Minibinder design against catechol 2,3-dioxygenase

The starting design was a 69-residue, three-helix minibinder that laid its second and third helices against catechol 2,3-dioxygenase from Pseudomonadota. All structures and binding effects described here were predicted by computation, and none was measured in a laboratory.

Target sequence: MKRFHVHIAVDNLQANIRFYSALFGAEPVIRKTDYAKWMLDDPLINFAISARGAKPGLDHVGIQADSDESLNEINQRLVQAGLSATEQKSAQCCYATSNKYWTVDPQGIAWEAFHSLTTIPTFGQDVPVPVKTSSCCSA

Starting design: GAAAAQEEEQQELRFTYMDEVTLEAAGKQVSDYEKAKKAGKKYSKEQREFYRAILKKYRELARKKARSQ

Here is the predicted structure of the unmutated complex.
């Protein structure tokens, strides 16, 4: 099973939480001072927003796989088609750890194929190791 | 309008984490393609057009990175 992933960079987190919660009919499952995520079964989507100073708009899209095996099959299909992707193992970003591949489509859109390994705790600490204003999740 | 052009210029000056990830991924895609082609692998017209588009995006981001530094 796979979810479609969308990450939108926003300039006003609370206004966007209100909008997307209404649109999806659900509250975010992760809500931080600079980030929110919905995990829906209908549509089957992992939808995230961040307010970290990046240009508002589509940040990237992706495919959330449910195992390393399923993730590796995506990379194998790319390789068999004469394409390639950039691997990141155990990446710590956006309050989670994941194995992933990045590839760019002909429009220049970045696609993230990933398998989430663990959720970094949401209570008391909003400090995943490399999530600051650095290169991890935004500008 | 002038305001729209000004906003576009300001946003182009910011080189983000996703710009870096995209630049690195596009760069690897083009590099792998060029290595395989020099080693004799043949590519269809559609495949060559695909990599021309990736190279275009790579160059766009490389210029953006240079301007942001």
């Amino acid at each position: 099973m796979k979810r479609f992933h969308v990450h939108i960079a926003v300039d006003n987190l609370q206004a966007n939480i209100r909008f997307y919660s209404a649109l999806f009919g659900a509250e975010p499952v992760i809500r931080k001072t600079d980030y929110a995520k919905w995990m829906l079964d209908d549509p089957l989507i992992n939808f995230a927003i961040s307010a970290r100073g990046a240009k508002p708009g589509l940040d990237h899209v992706g495919i959330q796989a449910d195992s390393d095996e399923s993730l590796n099959e995506i990379n194998q299909r790319l390789v068999q088609a004469g394409l390639s992707a950039t691997e990141q193992k155990s990446a710590q970003c956006c309050y989670a750890t994941s194995n992933k591949y990045w590839t760019v489509d002909p429009q220049g859109i970045a696609w993230e194929a990933f398998h989430s390994l663990t959720t970094i705790p949401t209570f008391g600490q909003d400090v995943p190791v490399p999530v600051k204003t650095s290169s991890c999740c935004s500008a | 309008g002038a305001a729209a052009a000004q906003e576009e210029e300001q946003q182009e000056l910011r080189f983000t984490y996703m710009d870096e990830v995209t630049l690195e991924a596009a760069g690897k895609q083009v590099s792998d393609y060029e290595k395989a082609k020099k080693a004799g692998k043949k590519y269809s017209k559609e495949q060559r057009e695909f990599y021309r588009a990736i190279l275009k995006k790579y160059r766009e981001l490389a210029r953006k990175k240079a301007r942001s530094q």

Along binder helix 2, M18, V21 and A25 gathered around target W102, T22 and Q29 met target V104, and D32 hydrogen-bonded to target S84. From helix 3, F50 rested against target L83 and P106, while Y51 bonded to the backbone of target G82. Each variant was made from the best design so far, called the incumbent. Residues below belong to the binder unless marked as the target's.

1. V21I and E24Q made predicted binding far stronger. V21 had reached only target W102, whereas the larger isoleucine also met target V127 and P128. E24 had grazed target T86, but Q24 lay against target P128 and P130. The binder shifted, and Y17 gained a hydrogen bond to the backbone of target D126. Extra nonpolar bulk and the removal of a charge plausibly suited this valine- and proline-rich target loop, though neither swap was tested alone. The variant became the incumbent.

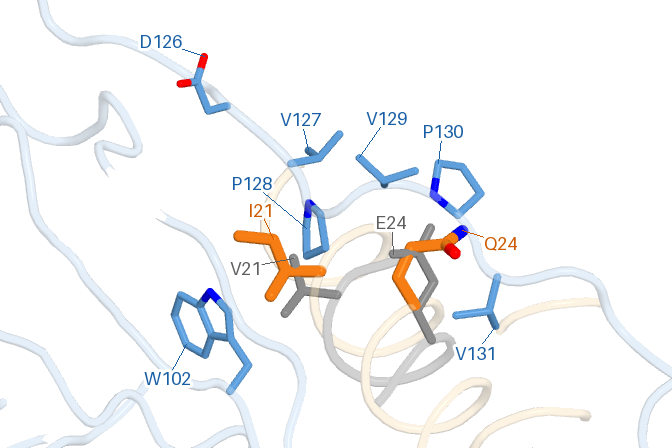
V21I and E24Q are shown by target W102, V127, P128 and P130, with old side chains gray, new ones orange and target residues blue. Each close-up shows one of several predicted models, with close polar atoms joined by dashes; the text goes by what most predictions agree on, which may be fewer bonds.

2. With M18Y and Y58E, predicted affinity was far lower. M18 had fitted against target D59, H60 and W102, and Y58 against target C137, but the variant could not be placed reliably. A rigid ring may not have fitted where flexible methionine did, or glutamate may have been a poor partner for the cysteine. The incumbent stayed.

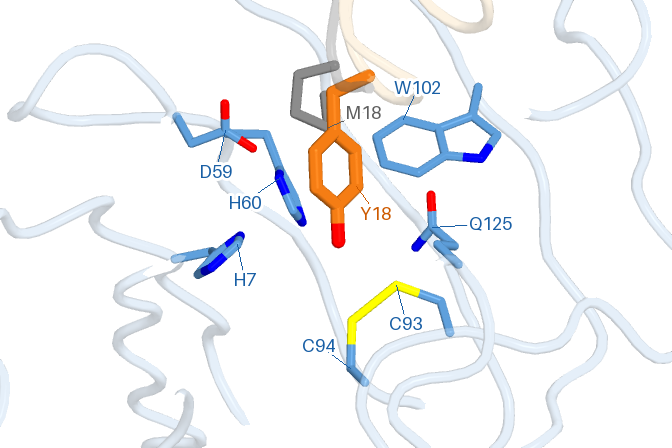
M18Y is shown among target D59, H60 and W102.

3. The variant carrying E12W and Y17Q was expected to be a weaker binder and was dropped. W12 spread over target G53 through P56 but gave up the salt bridge from E12 to target K55. Q17 kept the backbone bond to target D126 while losing the ring's contacts with target C93 and V127. The added tryptophan surface apparently did not make up for these losses.

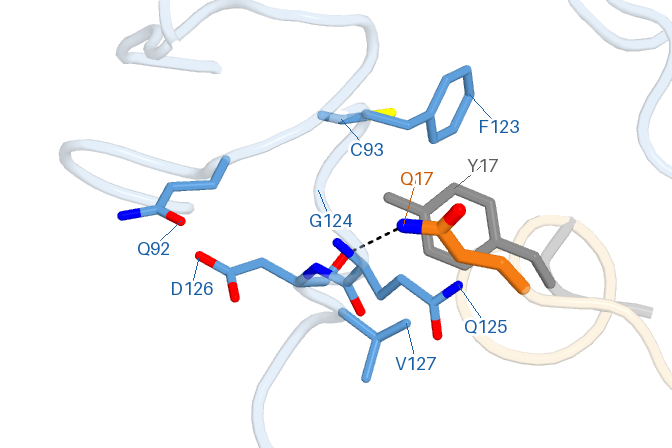
Y17Q is shown beside target C93, Q125, D126 and V127.

4. Y17F with K57L was predicted to be strongly deleterious. Lacking the tyrosine hydroxyl, F17 lost the bond to target D126 and held no lasting contact. L57 added target V104 to the contact lysine had made with target G108, but the binder moved, and E20 and Q24 came away from target V127 and P128, respectively. The hydrogen bond may therefore have helped align helix 2 with that loop. Neither swap was kept.

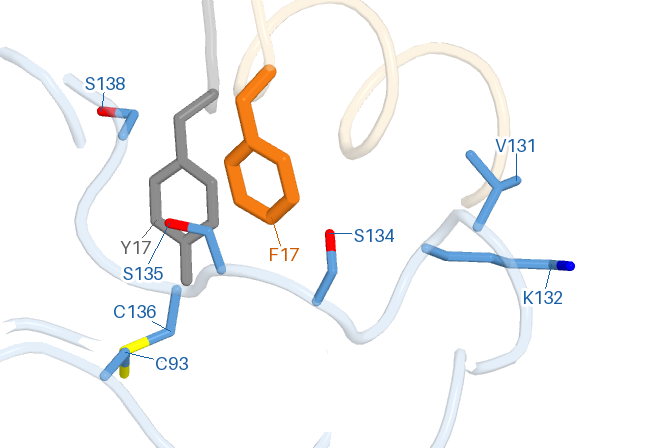
Y17F is drawn with target C93, V131, K132 and C136.

5. Predicted binding was far weaker after Y43R and L55P, so the incumbent stood. Y43 had only brushed target G82, and L55 target C136, yet the variant had no dependable placement. Such marginal contacts hardly explained the drop. A likelier cause was proline within helix 3, where its lack of a backbone amide hydrogen could disturb the fold, although the arginine may have contributed.

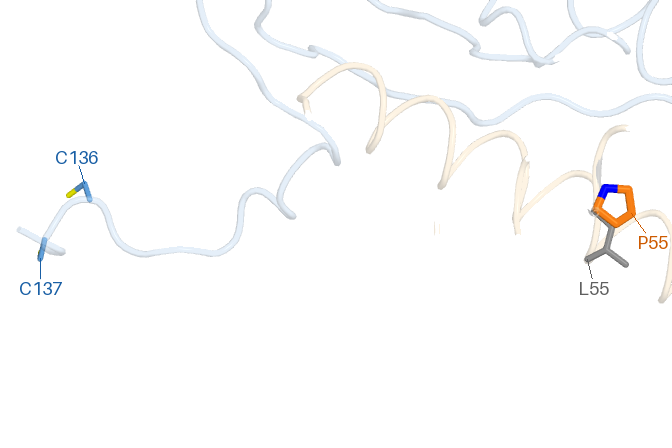
L55P is shown near target C136 and C137.

6. E12Q and V30N lowered predicted affinity and were discarded. Neutral Q12 lost the salt bridge to target K55, and N30 lost valine's faint contact with target C136 and C137. Y58 also parted from target C137. Because glutamine is close to glutamate in shape, the result suggested that the charge at position 12 mattered, but V30N could equally have been responsible.

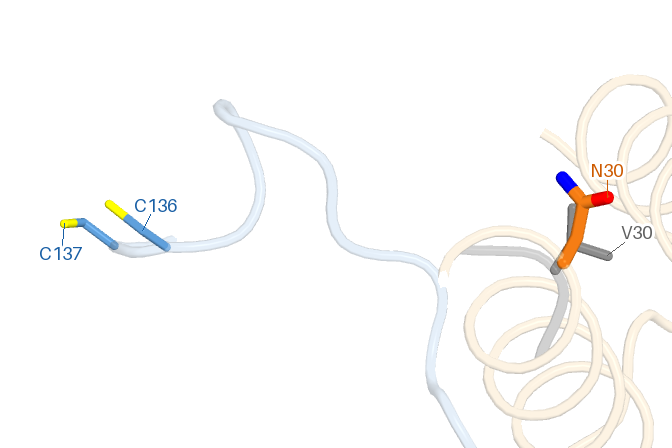
V30N is shown beside target C136 and C137.

7. The pairing of E12P and T22S was predicted to be deleterious. The salt bridge to target K55 vanished again, this time with proline placed in helix 1. Serine, lacking threonine's methyl group, only skimmed target V104 and A110, and Y51 lost its bond to target G82. Either swap could have accounted for the decline, and the incumbent was retained.

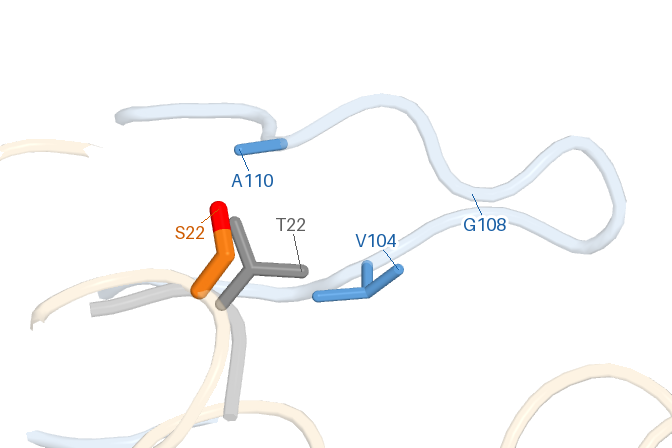
T22S is drawn with target V104, G108 and A110.

8. E20Q and Q24E gave weaker predicted binding. Q20 lost the contact E20 had made with target V127, while the restored E24 left target P128 and P130 and again grazed target T86. Y17 lost its bond to target D126 as well. I21 was still present, so it appeared unable to hold the whole loop interface against these swaps. Both were set aside.

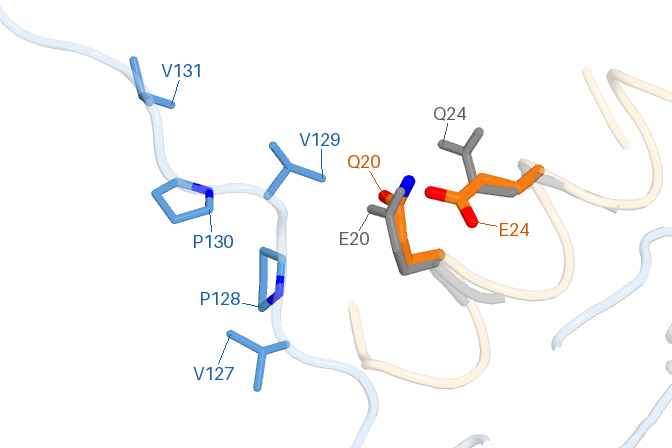
Q24E and E20Q are shown along target V127 through V131.

9. Q11H and Q47L gave stronger predicted binding. Q11 had touched target K55, and the histidine ring extended that contact to target P56. L47 remained at the fringe, lightly meeting target L83 in addition to target A81 and G82. A ring against proline and a nonpolar side chain near leucine were both plausible gains, but their shares could not be separated. This variant became the incumbent.

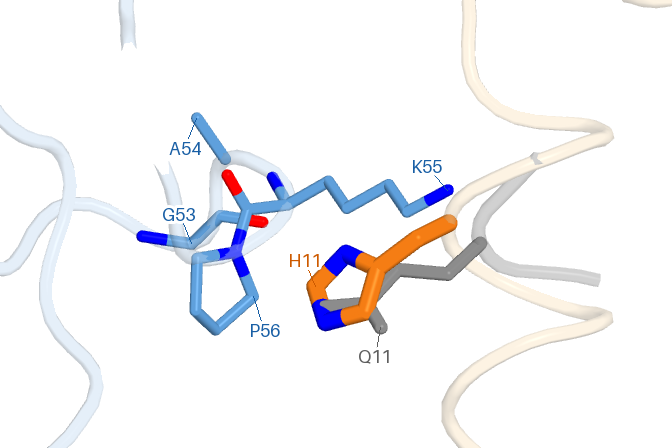
Q11H is shown beside target G53, A54, K55 and P56.

10. Predicted affinity was lower with Y51H and Y58L, which were not carried forward. The shorter H51 stayed near target G82 without tyrosine's backbone hydrogen bond, and L58 no longer reached target C137. Helix 2 also lost contacts with target C93, V127 and P130. The reach of one or both tyrosines probably helped seat the binder.

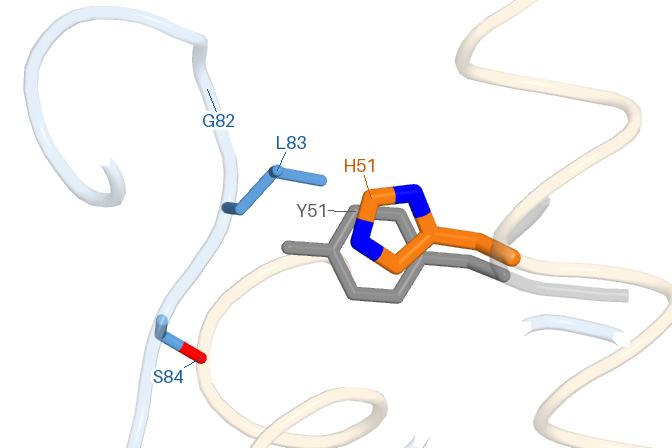
Y51H is drawn with target G82, L83 and S84.

11. Y17R with Q24L was predicted to be roughly neutral. R17 preserved the contact with target C93 and the backbone bond to target D126, but lost tyrosine's packing along target Q125 through V127. L24 kept target P128 and P130 and added target V127. Both swaps may have been tolerated, or a gain at one may have offset a loss at the other. The incumbent remained.

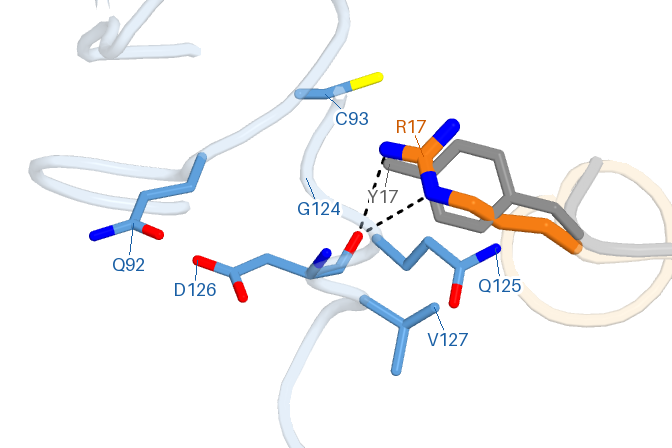
Y17R is shown among target C93, Q125, D126 and V127.

12. The R14M and K28L variant was expected to be a far weaker binder. R14 had bonded to the backbone of target G53, and K28 to that of target A85 while lying against target T86 and V131. Neither new side chain could donate a hydrogen bond, which may explain why no convincing bound arrangement emerged. The variant was dropped.

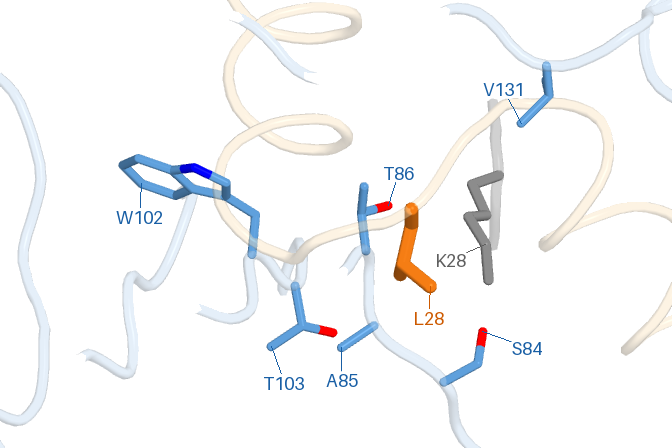
K28L is overlaid on the incumbent's pose near target A85, T86 and V131.

13. Combining M18E with K28L left predicted binding far weaker, and the incumbent stood. The binder's position was again uncertain. Besides removing the lysine, the variant put a negative charge where methionine had met target W102 and the acidic target D59, inviting repulsion. Both variants containing K28L fared badly, but each had another plausible cause.

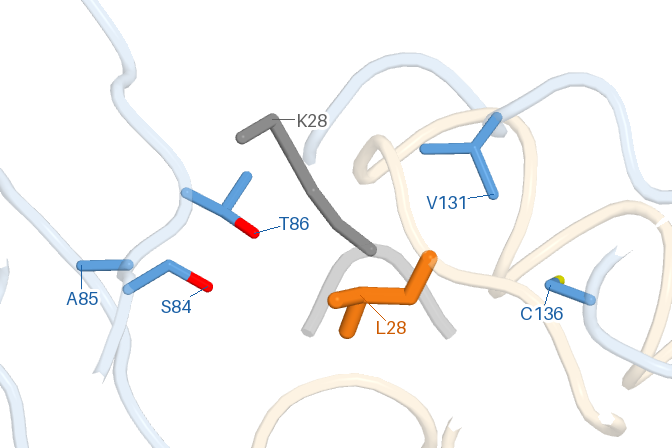
K28L is laid onto the incumbent's pose beside target S84, A85, T86 and V131.

14. E20L and K38F were together predicted to be strongly deleterious and were rejected. E20 had leaned on target V127, whereas K38 had made no lasting contact. The variant could not be positioned with confidence, and the old contacts did little to explain why. Replacing charged residues with hydrophobic ones might have disturbed the binder's own fold.

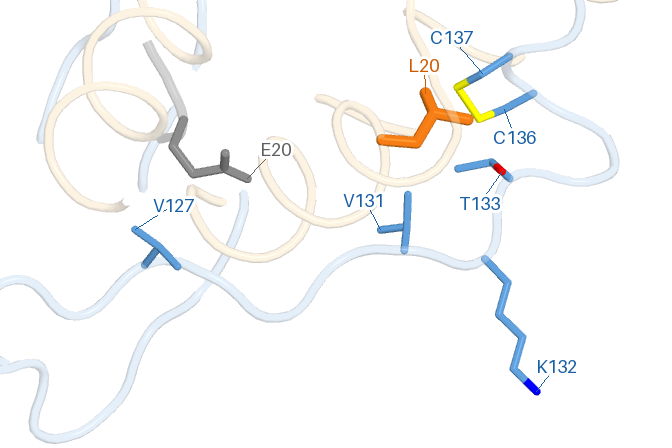
E20L is superimposed on the incumbent's pose with target V127, V131 and K132.

15. H11F with T22G yielded far lower predicted affinity. F11 kept target K55 but lost target P56, and G22 retained only a trace of threonine's contact with target V104. New helix 3 contacts with target D105 through Q107 did not compensate. Glycine may have both left a gap and loosened helix 2, though its effect was not isolated. The incumbent was unchanged.

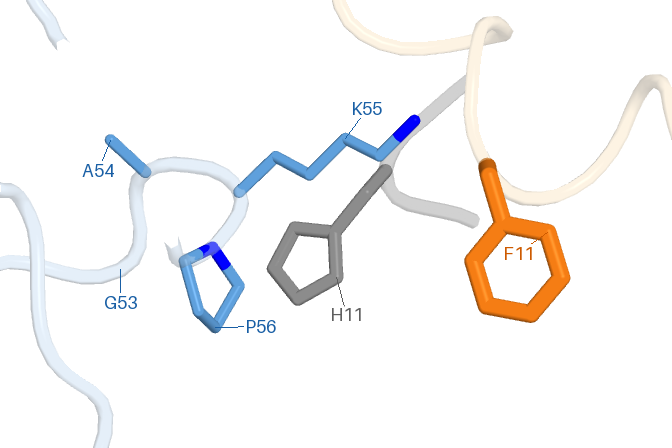
H11F is shown near target G53 through P56.

16. After E20R and Q29N, predicted binding was far weaker. R20 lost target V127, and Y17 lost its bond to target D126. Q29 had hydrogen-bonded to target T103 and the backbone of target V104, but the shorter N29 bonded to target S84 instead. Charge reversal, reduced reach or both probably outweighed a new salt bridge from E8 to target K55. Neither swap was kept.

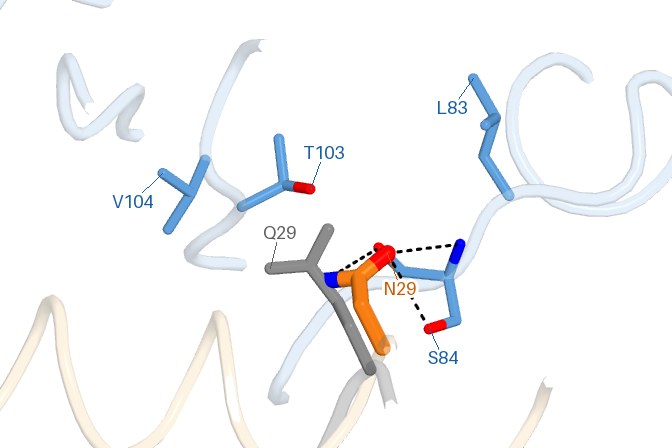
Q29N is drawn with target L83, S84, T103 and V104.

The best design overall was variant 9, which carried Q11H, V21I, E24Q and Q47L. Its predicted binding was far stronger than that of the starting design, and its interface was modelled with confidence.

Final design: GAAAAQEEEQHELRFTYMDEITLQAAGKQVSDYEKAKKAGKKYSKELREFYRAILKKYRELARKKARSQ

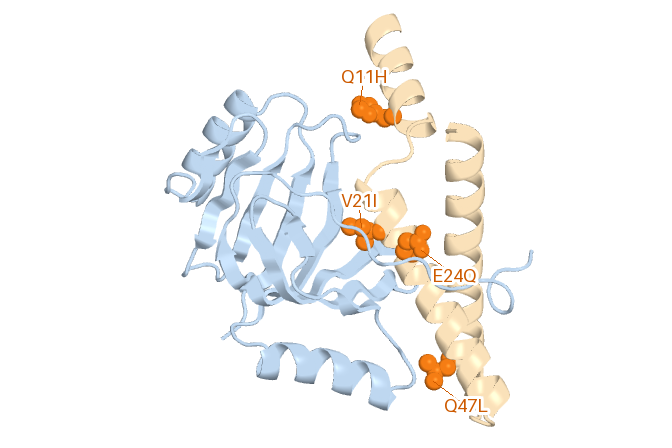
The final complex is shown with the target pale blue, the binder pale orange and the side chains changed by Q11H, V21I, E24Q and Q47L as orange spheres.

Because every swap came paired, the preferences of single positions remained inferences. The predictions favored a helix 2 face with nonpolar M18 and I21 against target W102, threonine at 22 against target V104, and an uncharged glutamine or leucine at 24 beside target P128 and P130. At 17 they favored a long hydrogen-bond donor, tyrosine or possibly arginine, that reached both target C93 and the backbone of target D126.

Around that center, the favored designs kept R14, K28, Q29 and Y51 bonded to the target backbone, E12 and H11 near target K55, E20 by target V127 and Y58 by target C137, with L47 at the rim. The predictions disfavored variants that shortened or removed those donors, replaced the glutamates at 12 or 20, put tyrosine or an acid at 18, or introduced proline or glycine into a helix.